# A minibinder against ketopantoate hydroxymethyltransferase

Target, ketopantoate hydroxymethyltransferase from Bacillota (possibly a single domain): MISTKFLSSIAGYVDGQVAKVVLNGSYEITSFKVKETGQGLVNMQYVVPDGAVPIVSLIELRDSSDTVISSNEVYVPITADTIITQSIRVKEG

Starting design, a 91-residue minibinder: MEEVFKIFEKKLRKILDKYDELMETTFKMTTFYKDGSEEKGKIPAKPTEDQREILAQELVNAGLIMVRELIEKKGLSPEEAAESTLDFILQ

The predicted pose of the binder on its target:
Amino acid sequence: MISTKFLSSIAGYVDGQVAKVVLNGSYEITSFKVKETGQGLVNMQYVVPDGAVPIVSLIELRDSSDTVISSNEVYVPITADTIITQSIRVKEG
Amino acid sequence: MEEVFKIFEKKLRKILDKYDELMETTFKMTTFYKDGSEEKGKIPAKPTEDQREILAQELVNAGLIMVRELIEKKGLSPEEAAESTLDFILQ
């Protein structure tokens, strides 16, 4: 069973590694409204401006070396300025 | 030293294979329309096929950092550091 202390350390490590959001493999967001961690939870908020992409189909978190940390397929039509809140819970099993 | 790290990685990956999900990601959105109205929603998401391997490698990297810190800062042998780190992970 993986310890809660290690899980919390992973959350802090992930938060420290995330440098940017990349939409659809190409559109980069480097400014976060919220980027914080606590008790195994990583919370991030960022803005997808109207006109950035017509539909968000892939959301990646990448580090400063452009290495993918997290990758999720989505379907989000962008019809106006949109704030996305992304929460990552590091959990046991 | 590299042999100890390889053995540590192998053991940690075997442990991680027992868990279907170590990270749960949720997405929510708020859309701000020009008339001043707002619309909130959840974004259904599917981890990409490689997400499990991406996470496994990140966890291995984090564990190896802990092993190296025990060697460098606490003076443990590589074998002691790896075992202590696995014990910490597996509490």

The binder's first strand pairs antiparallel with the target's C-terminal strand, from about target D81 to K91. A binder loop follows target S71 to V76, while the binder's second and third helices meet a target helix that presents F6, I10 and Y13. All structures and binding effects here come from computation, not experiment.

## The paired strand and the neighbouring loop

Trial 1 is T48→S + I65→M. Binder T48 hydrogen-bonds to target S71 and rests against target N72 and E73, while binder I65 leans on target Y13. The pair is predicted to be neutral, and the starting design stays. Serine retains the bonding to target S71, with less packing alongside, and methionine still reaches the tyrosine. Each probably preserves the useful chemistry, a hydroxyl in one place and a nonpolar surface in the other.

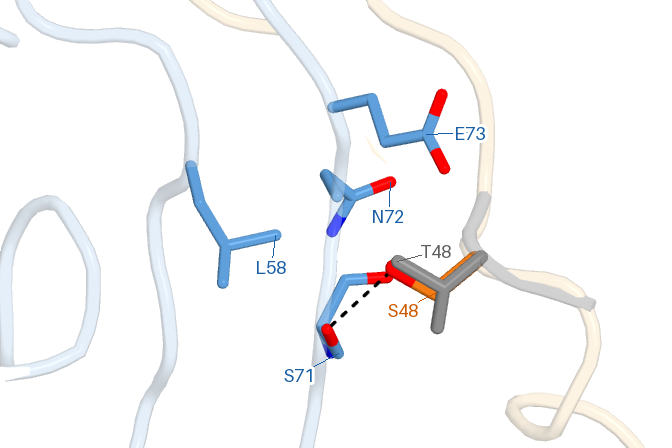
T48→S beside target S71, N72 and E73, with the old side chain in gray, the new one in orange and target residues in blue. Throughout, dashed lines are the polar contacts of just the one model drawn; the text follows the consensus of the predictions, so the two can differ.

Trial 2, T26→S, changes a strand residue whose backbone pairs with target S87. The ranking hardly moves, and the edit is set aside. The same hydrogen bond forms with serine, so threonine's methyl group appears dispensable.

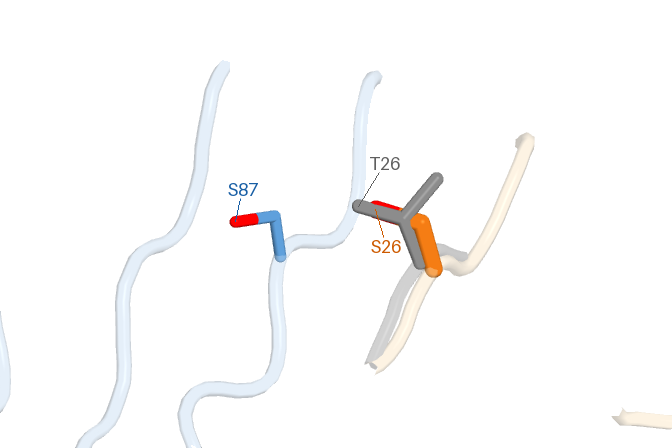
T26→S opposite target S87.

In trial 3, A45→K replaces a loop alanine that only grazes target N72, E73 and V74. This ranks far worse than the starting design. No reliable bound arrangement emerges, so there are no new contacts to read. Perhaps a long, charged side chain cannot fit where the loop approaches the target.

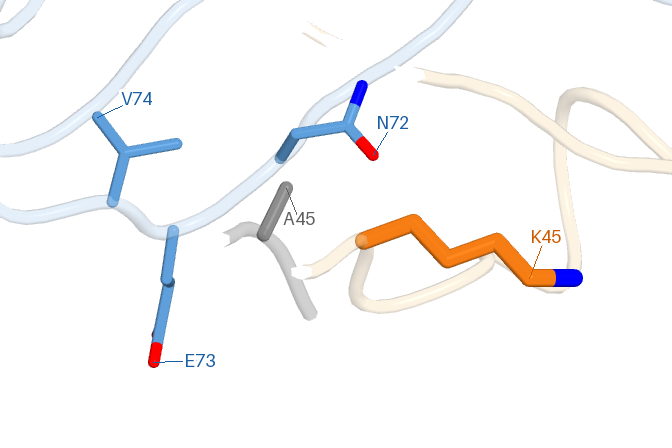
A45→K with target N72, E73 and V74.

Trial 4 combines K28→S + Q91→R. Binder K28 pairs through its backbone with target T85, and the binder's terminal Q91 lies against target S3. The edits are predicted to be tolerated but are not kept. Serine maintains the pairing, which probably explains its harmlessness. Arginine merely brushes target M1 and S3, while binder Y19 gains a hydrogen bond to the backbone of target I2.

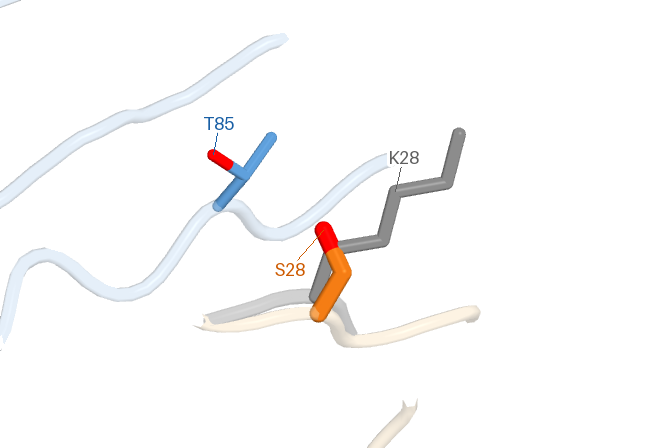
K28→S opposite target T85.

Trial 5 makes F27→M, where the binder's ring sits against target I59, N72 and Q86. It ranks level with the starting design, which stays. Methionine reaches the same residues, and binder A45 settles against target N72. A flexible hydrophobic chain can apparently stand in for the ring.

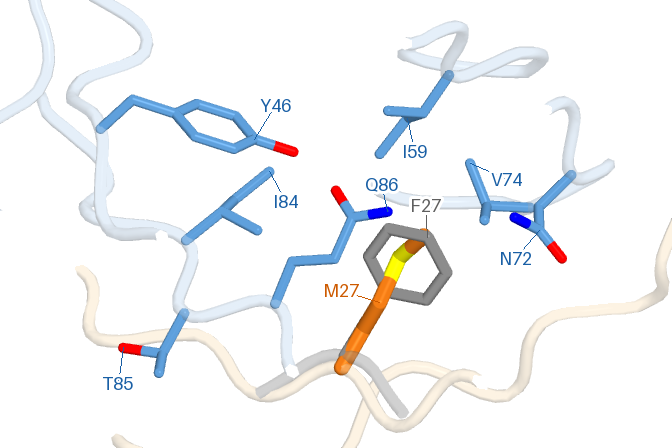
F27→M among target I59, N72, Q86 and their neighbours.

Trial 6, F27→L + A62→G, replaces that ring again and removes a methyl group that touches target Y13. The combination is predicted to be neutral and is dropped. Leucine holds target I59 and Q86, while binder T25 and A45 pick up target N72, possibly compensating. Glycine makes no lasting contact, suggesting that alanine contributes little here.

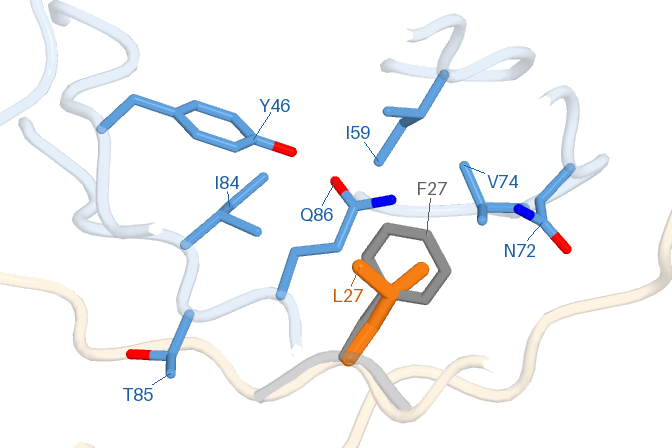
F27→L with target I59, N72 and Q86.

Trial 7 is P47→I, at a loop proline in glancing contact with target S71 and N72. The variant is predicted to bind worse than the starting design. Isoleucine touches those residues just as lightly; elsewhere, binder E58 gains a hydrogen bond to target Y13 and binder A62 loses contact with that ring. The contacts offer no clear explanation, though proline's rigidity may help shape the loop.

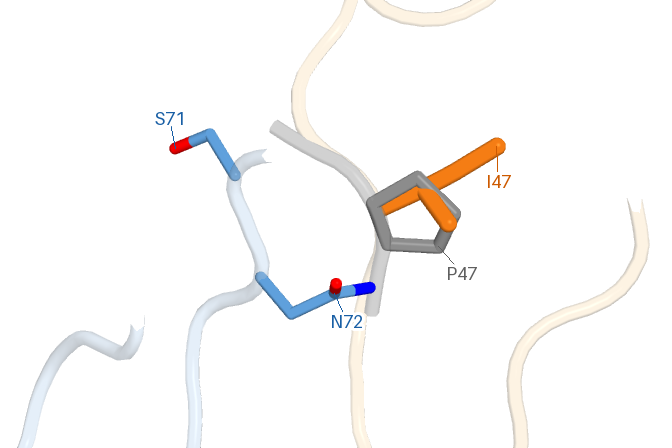
P47→I near target S71 and N72.

## The helical face

Trial 8, still on the starting design, is L59→F. This leucine in the binder's second helix rests on target I10. The edit ranks far better and gives the best design so far. Phenylalanine spans target F6, L7, I10 and V90, and binder N61 now meets target Y13. The larger ring probably fills a hydrophobic hollow between the target's helix and strand that leucine leaves partly empty.

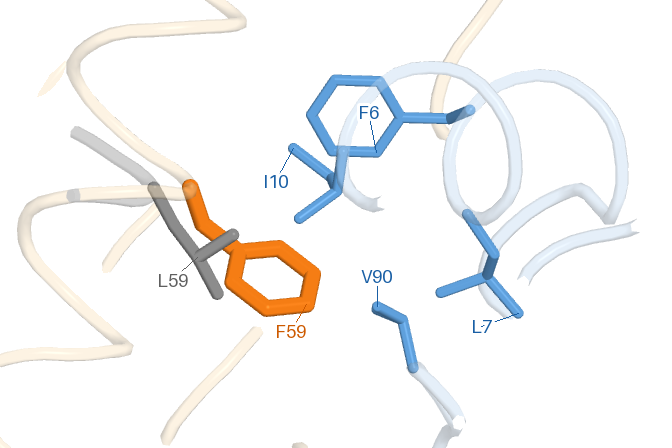
L59→F with target F6, L7, I10 and V90.

Trial 9 adds E58→I + F88→Y. Binder E58 skims target I10, Y13, Q17 and I69, while binder F88 lies on target K5 and F6 and bonds through its backbone to target S3. Together the edits are predicted to be beneficial, and both are carried forward. Isoleucine packs against target Y13 and I69, and tyrosine keeps the old ring's contacts. Binder I15 and L22 also gain packing on target I2, as does binder E24 on target K91. Removing a charge from largely nonpolar surroundings is a plausible reason, but the trial does not separate the edits.

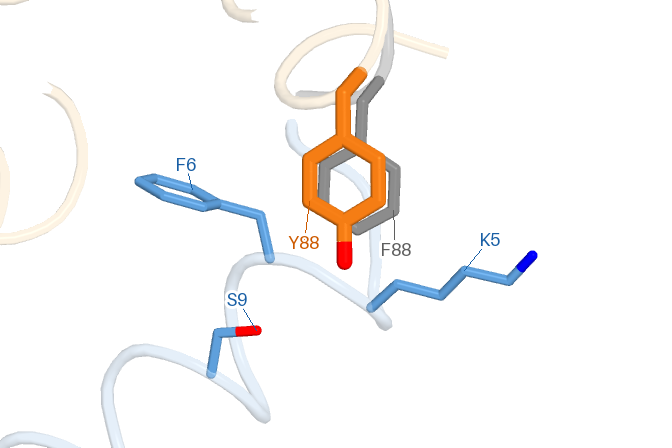
F88→Y beside target K5, F6 and S9.

Trial 10 is F59→L + Y88→F, restoring the original residues where binder F59 meets target F6, L7, I10 and V90 and binder Y88 meets target S3, K5 and F6. It ranks lower than the best design so far, so neither edit is kept. Leucine reaches only target I10, whereas the contacts at binder position 88 are unchanged. That points to lost packing at position 59, although the hydroxyl at 88 could also matter.

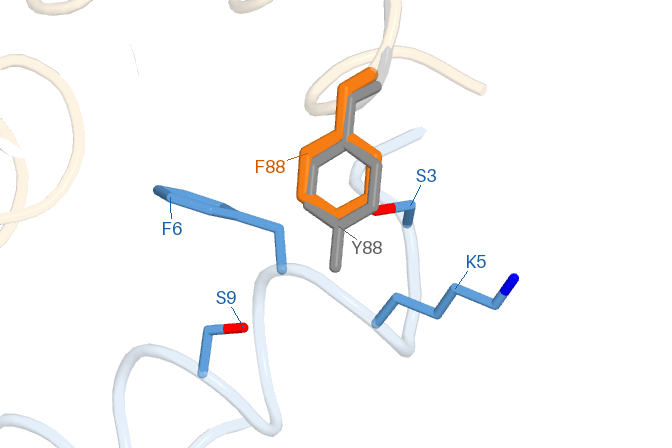
Y88→F beside target S3, K5, F6 and S9.

## Side chains along the strand

Trial 11, Y33→N, replaces a binder ring resting on target A80 at the end of the strand. The edit is predicted to be tolerated, without displacing the best design so far. Asparagine only skirts target T79 and A80; binder T31 gains a hydrogen bond to target T82, and binder Q91 slips off target S3. The ring seems to add little at this margin.

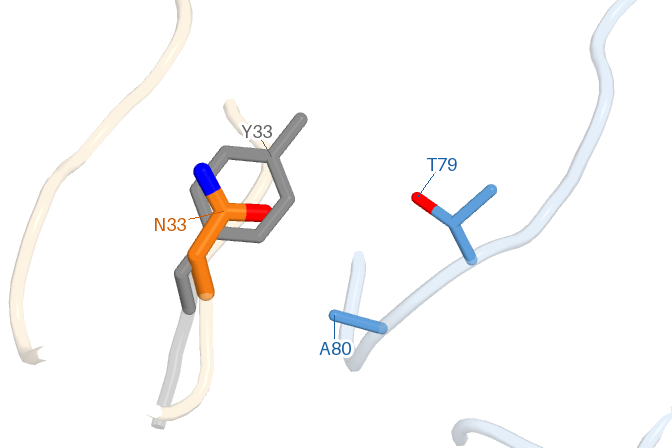
Y33→N near target T79 and A80.

Trial 12 puts F27→R into the site lined by target I59, N72 and Q86. This is predicted to be severely damaging and is discarded. Arginine keeps those contacts and even hydrogen-bonds to target N72 and Q86, while binder L22 loses target I2. Since methionine and leucine are tolerated in the earlier background, the likely problem is burying a charge: the new bonds may not repay the cost of stripping water from arginine.

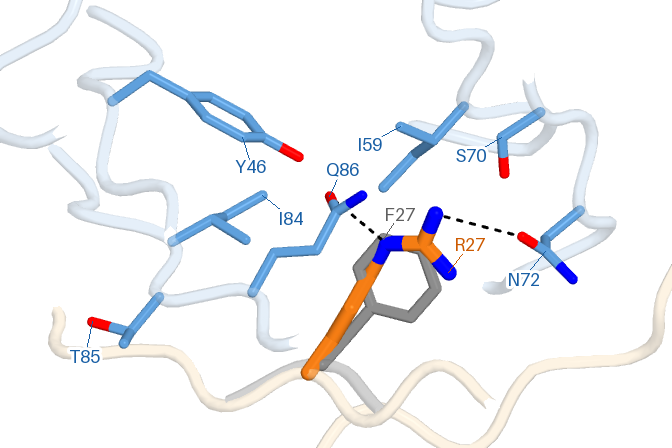
F27→R among target I59, N72, Q86 and nearby residues.

## The middle of the binder's second helix

Trial 13 makes A62→V, at the binder alanine touching target Y13. It ranks higher and becomes the best design so far. Valine keeps that contact and extends to target F6 and I10, although binder I15 and L22 lose their packing on target I2. It probably enlarges the hydrophobic cluster around binder F59. This fits the glycine variant too, since alanine may be too short to offer much worth losing.

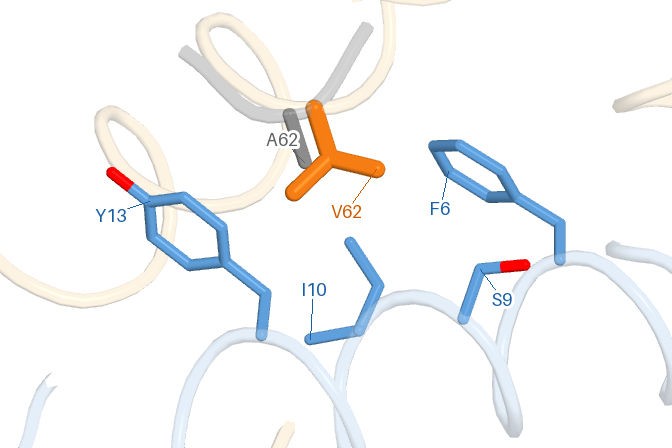
A62→V with target F6, S9, I10 and Y13.

## The backbone-paired edges

Trial 14 combines M29→F + F32→I. Binder M29 sits on target V76 and T82, while binder F32 pairs with the backbone of target D81 and covers target I83. The variant ranks about the same as the best design so far and is not adopted. Isoleucine preserves the contacts at position 32, but the new phenylalanine only brushes target T82 and I83. A hydrogen bond from binder T31 to target T82 appears and may offset the lost packing.

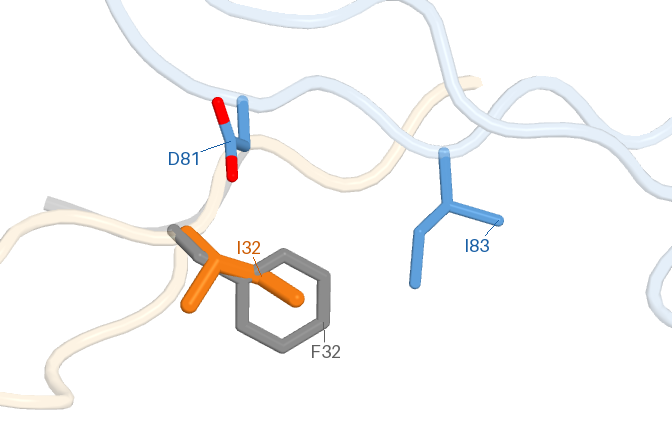
F32→I beside target D81 and I83.

In trial 15, T30→I alters a residue whose main chain bonds to target I83. The predicted effect is neutral, and threonine stays. Isoleucine keeps the bond and adds no packing; both residues are β-branched and likely suit the strand similarly.

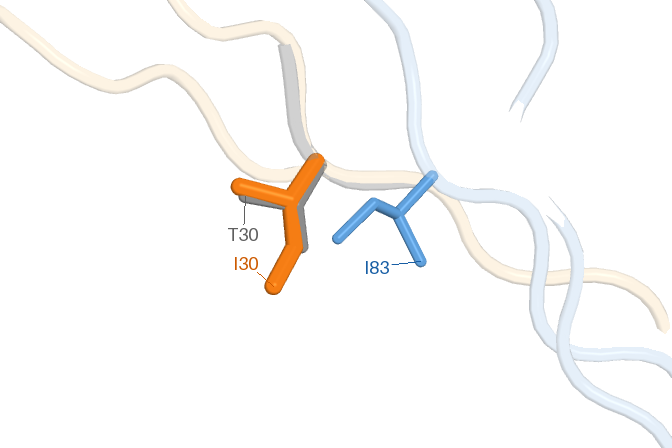
T30→I opposite target I83.

Trial 16, E24→R, reverses a charge. Binder E24 pairs with the backbone of target R89 and forms a salt bridge with target K91. The ranking is essentially unchanged, so glutamate remains. Arginine keeps the backbone bond but puts like charges close together. Binder I15 regains target I2, and binder Y19 loses a hydrogen bond to target M1. The salt bridge seems to count for little, perhaps because water screens it.

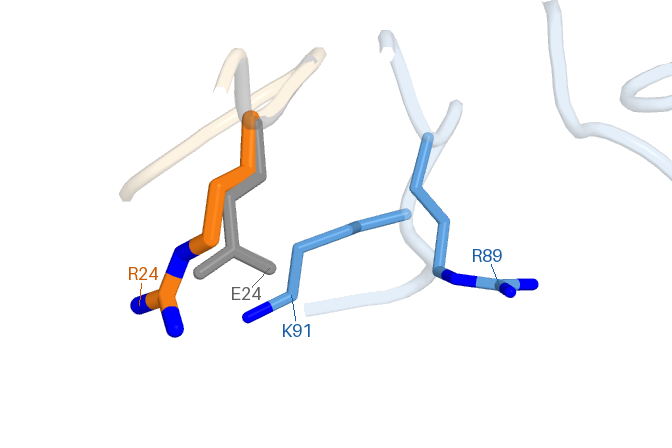
E24→R near target R89 and K91.

Trial 17 is K46→R, at a loop lysine bonded backbone to backbone with target E73. It is predicted to bind about as well as the best design so far and is left out. Arginine retains the bond and adds a salt bridge to the same glutamate. Competition from water and the cost of ordering a long side chain may cancel any gain.

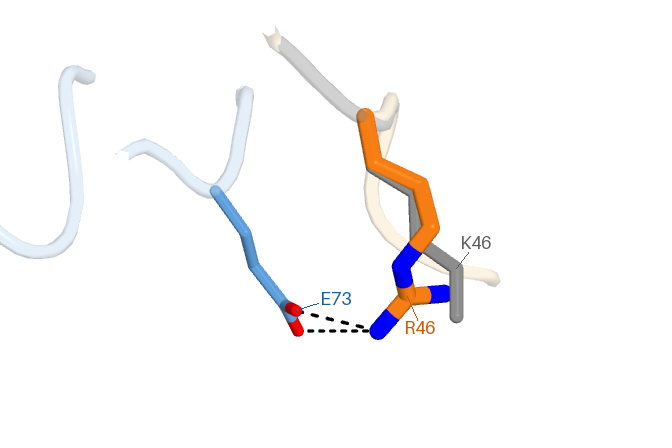
K46→R beside target E73.

Trial 18, T26→N, revisits the binder threonine paired with target S87. It ranks neither better nor worse to any clear degree and is not kept. The backbone bond persists, as it does with serine, suggesting that the pairing matters more than which small polar side chain sits there.

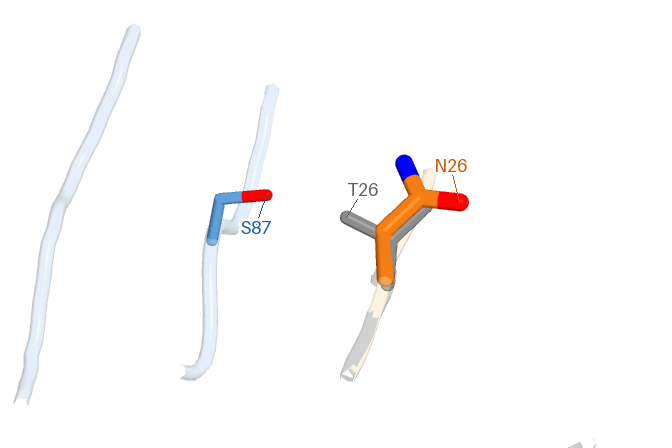
T26→N opposite target S87.

## The whole interface

The overall best design comes from trial 13. It carries E58→I + L59→F + A62→V + F88→Y and ranks far better than the start, with a confidently predicted interface.

Its sequence: MEEVFKIFEKKLRKILDKYDELMETTFKMTTFYKDGSEEKGKIPAKPTEDQREILAQIFVNVGLIMVRELIEKKGLSPEEAAESTLDYILQ

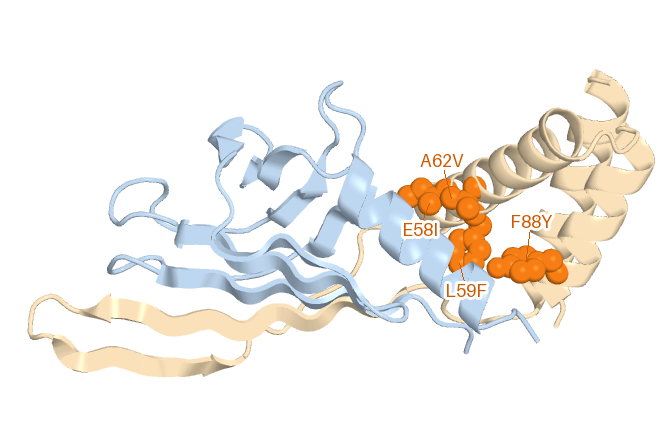
The whole final complex, with the target in pale blue, the binder in pale orange and the side chains that differ from the start as orange spheres.

The predictions favor, above all, fuller hydrophobic packing against target F6, L7, I10, Y13 and V90. Phenylalanine at binder position 59 has the largest isolated benefit, and valine at 62 adds to it. Isoleucine at binder position 58 and tyrosine at 88 are favored as a pair, with their separate shares unresolved.

The modelled interface also rests on backbone pairing at binder positions 24, 26, 28, 30, 32 and 46. The substitutions tried there preserve that pairing and change little, even when a salt bridge is made or broken, so side chains compatible with an extended backbone appear sufficient. At binder position 48, either threonine or serine supplies a hydroxyl for target S71.

Finally, the predictions favor an uncharged, hydrophobic side chain at binder position 27, and keeping the loop's small alanine at 45 and proline at 47. The changes to avoid are arginine at 27, despite its extra hydrogen bonds, and lysine at 45 or isoleucine at 47, however lightly the original loop residues touch the target.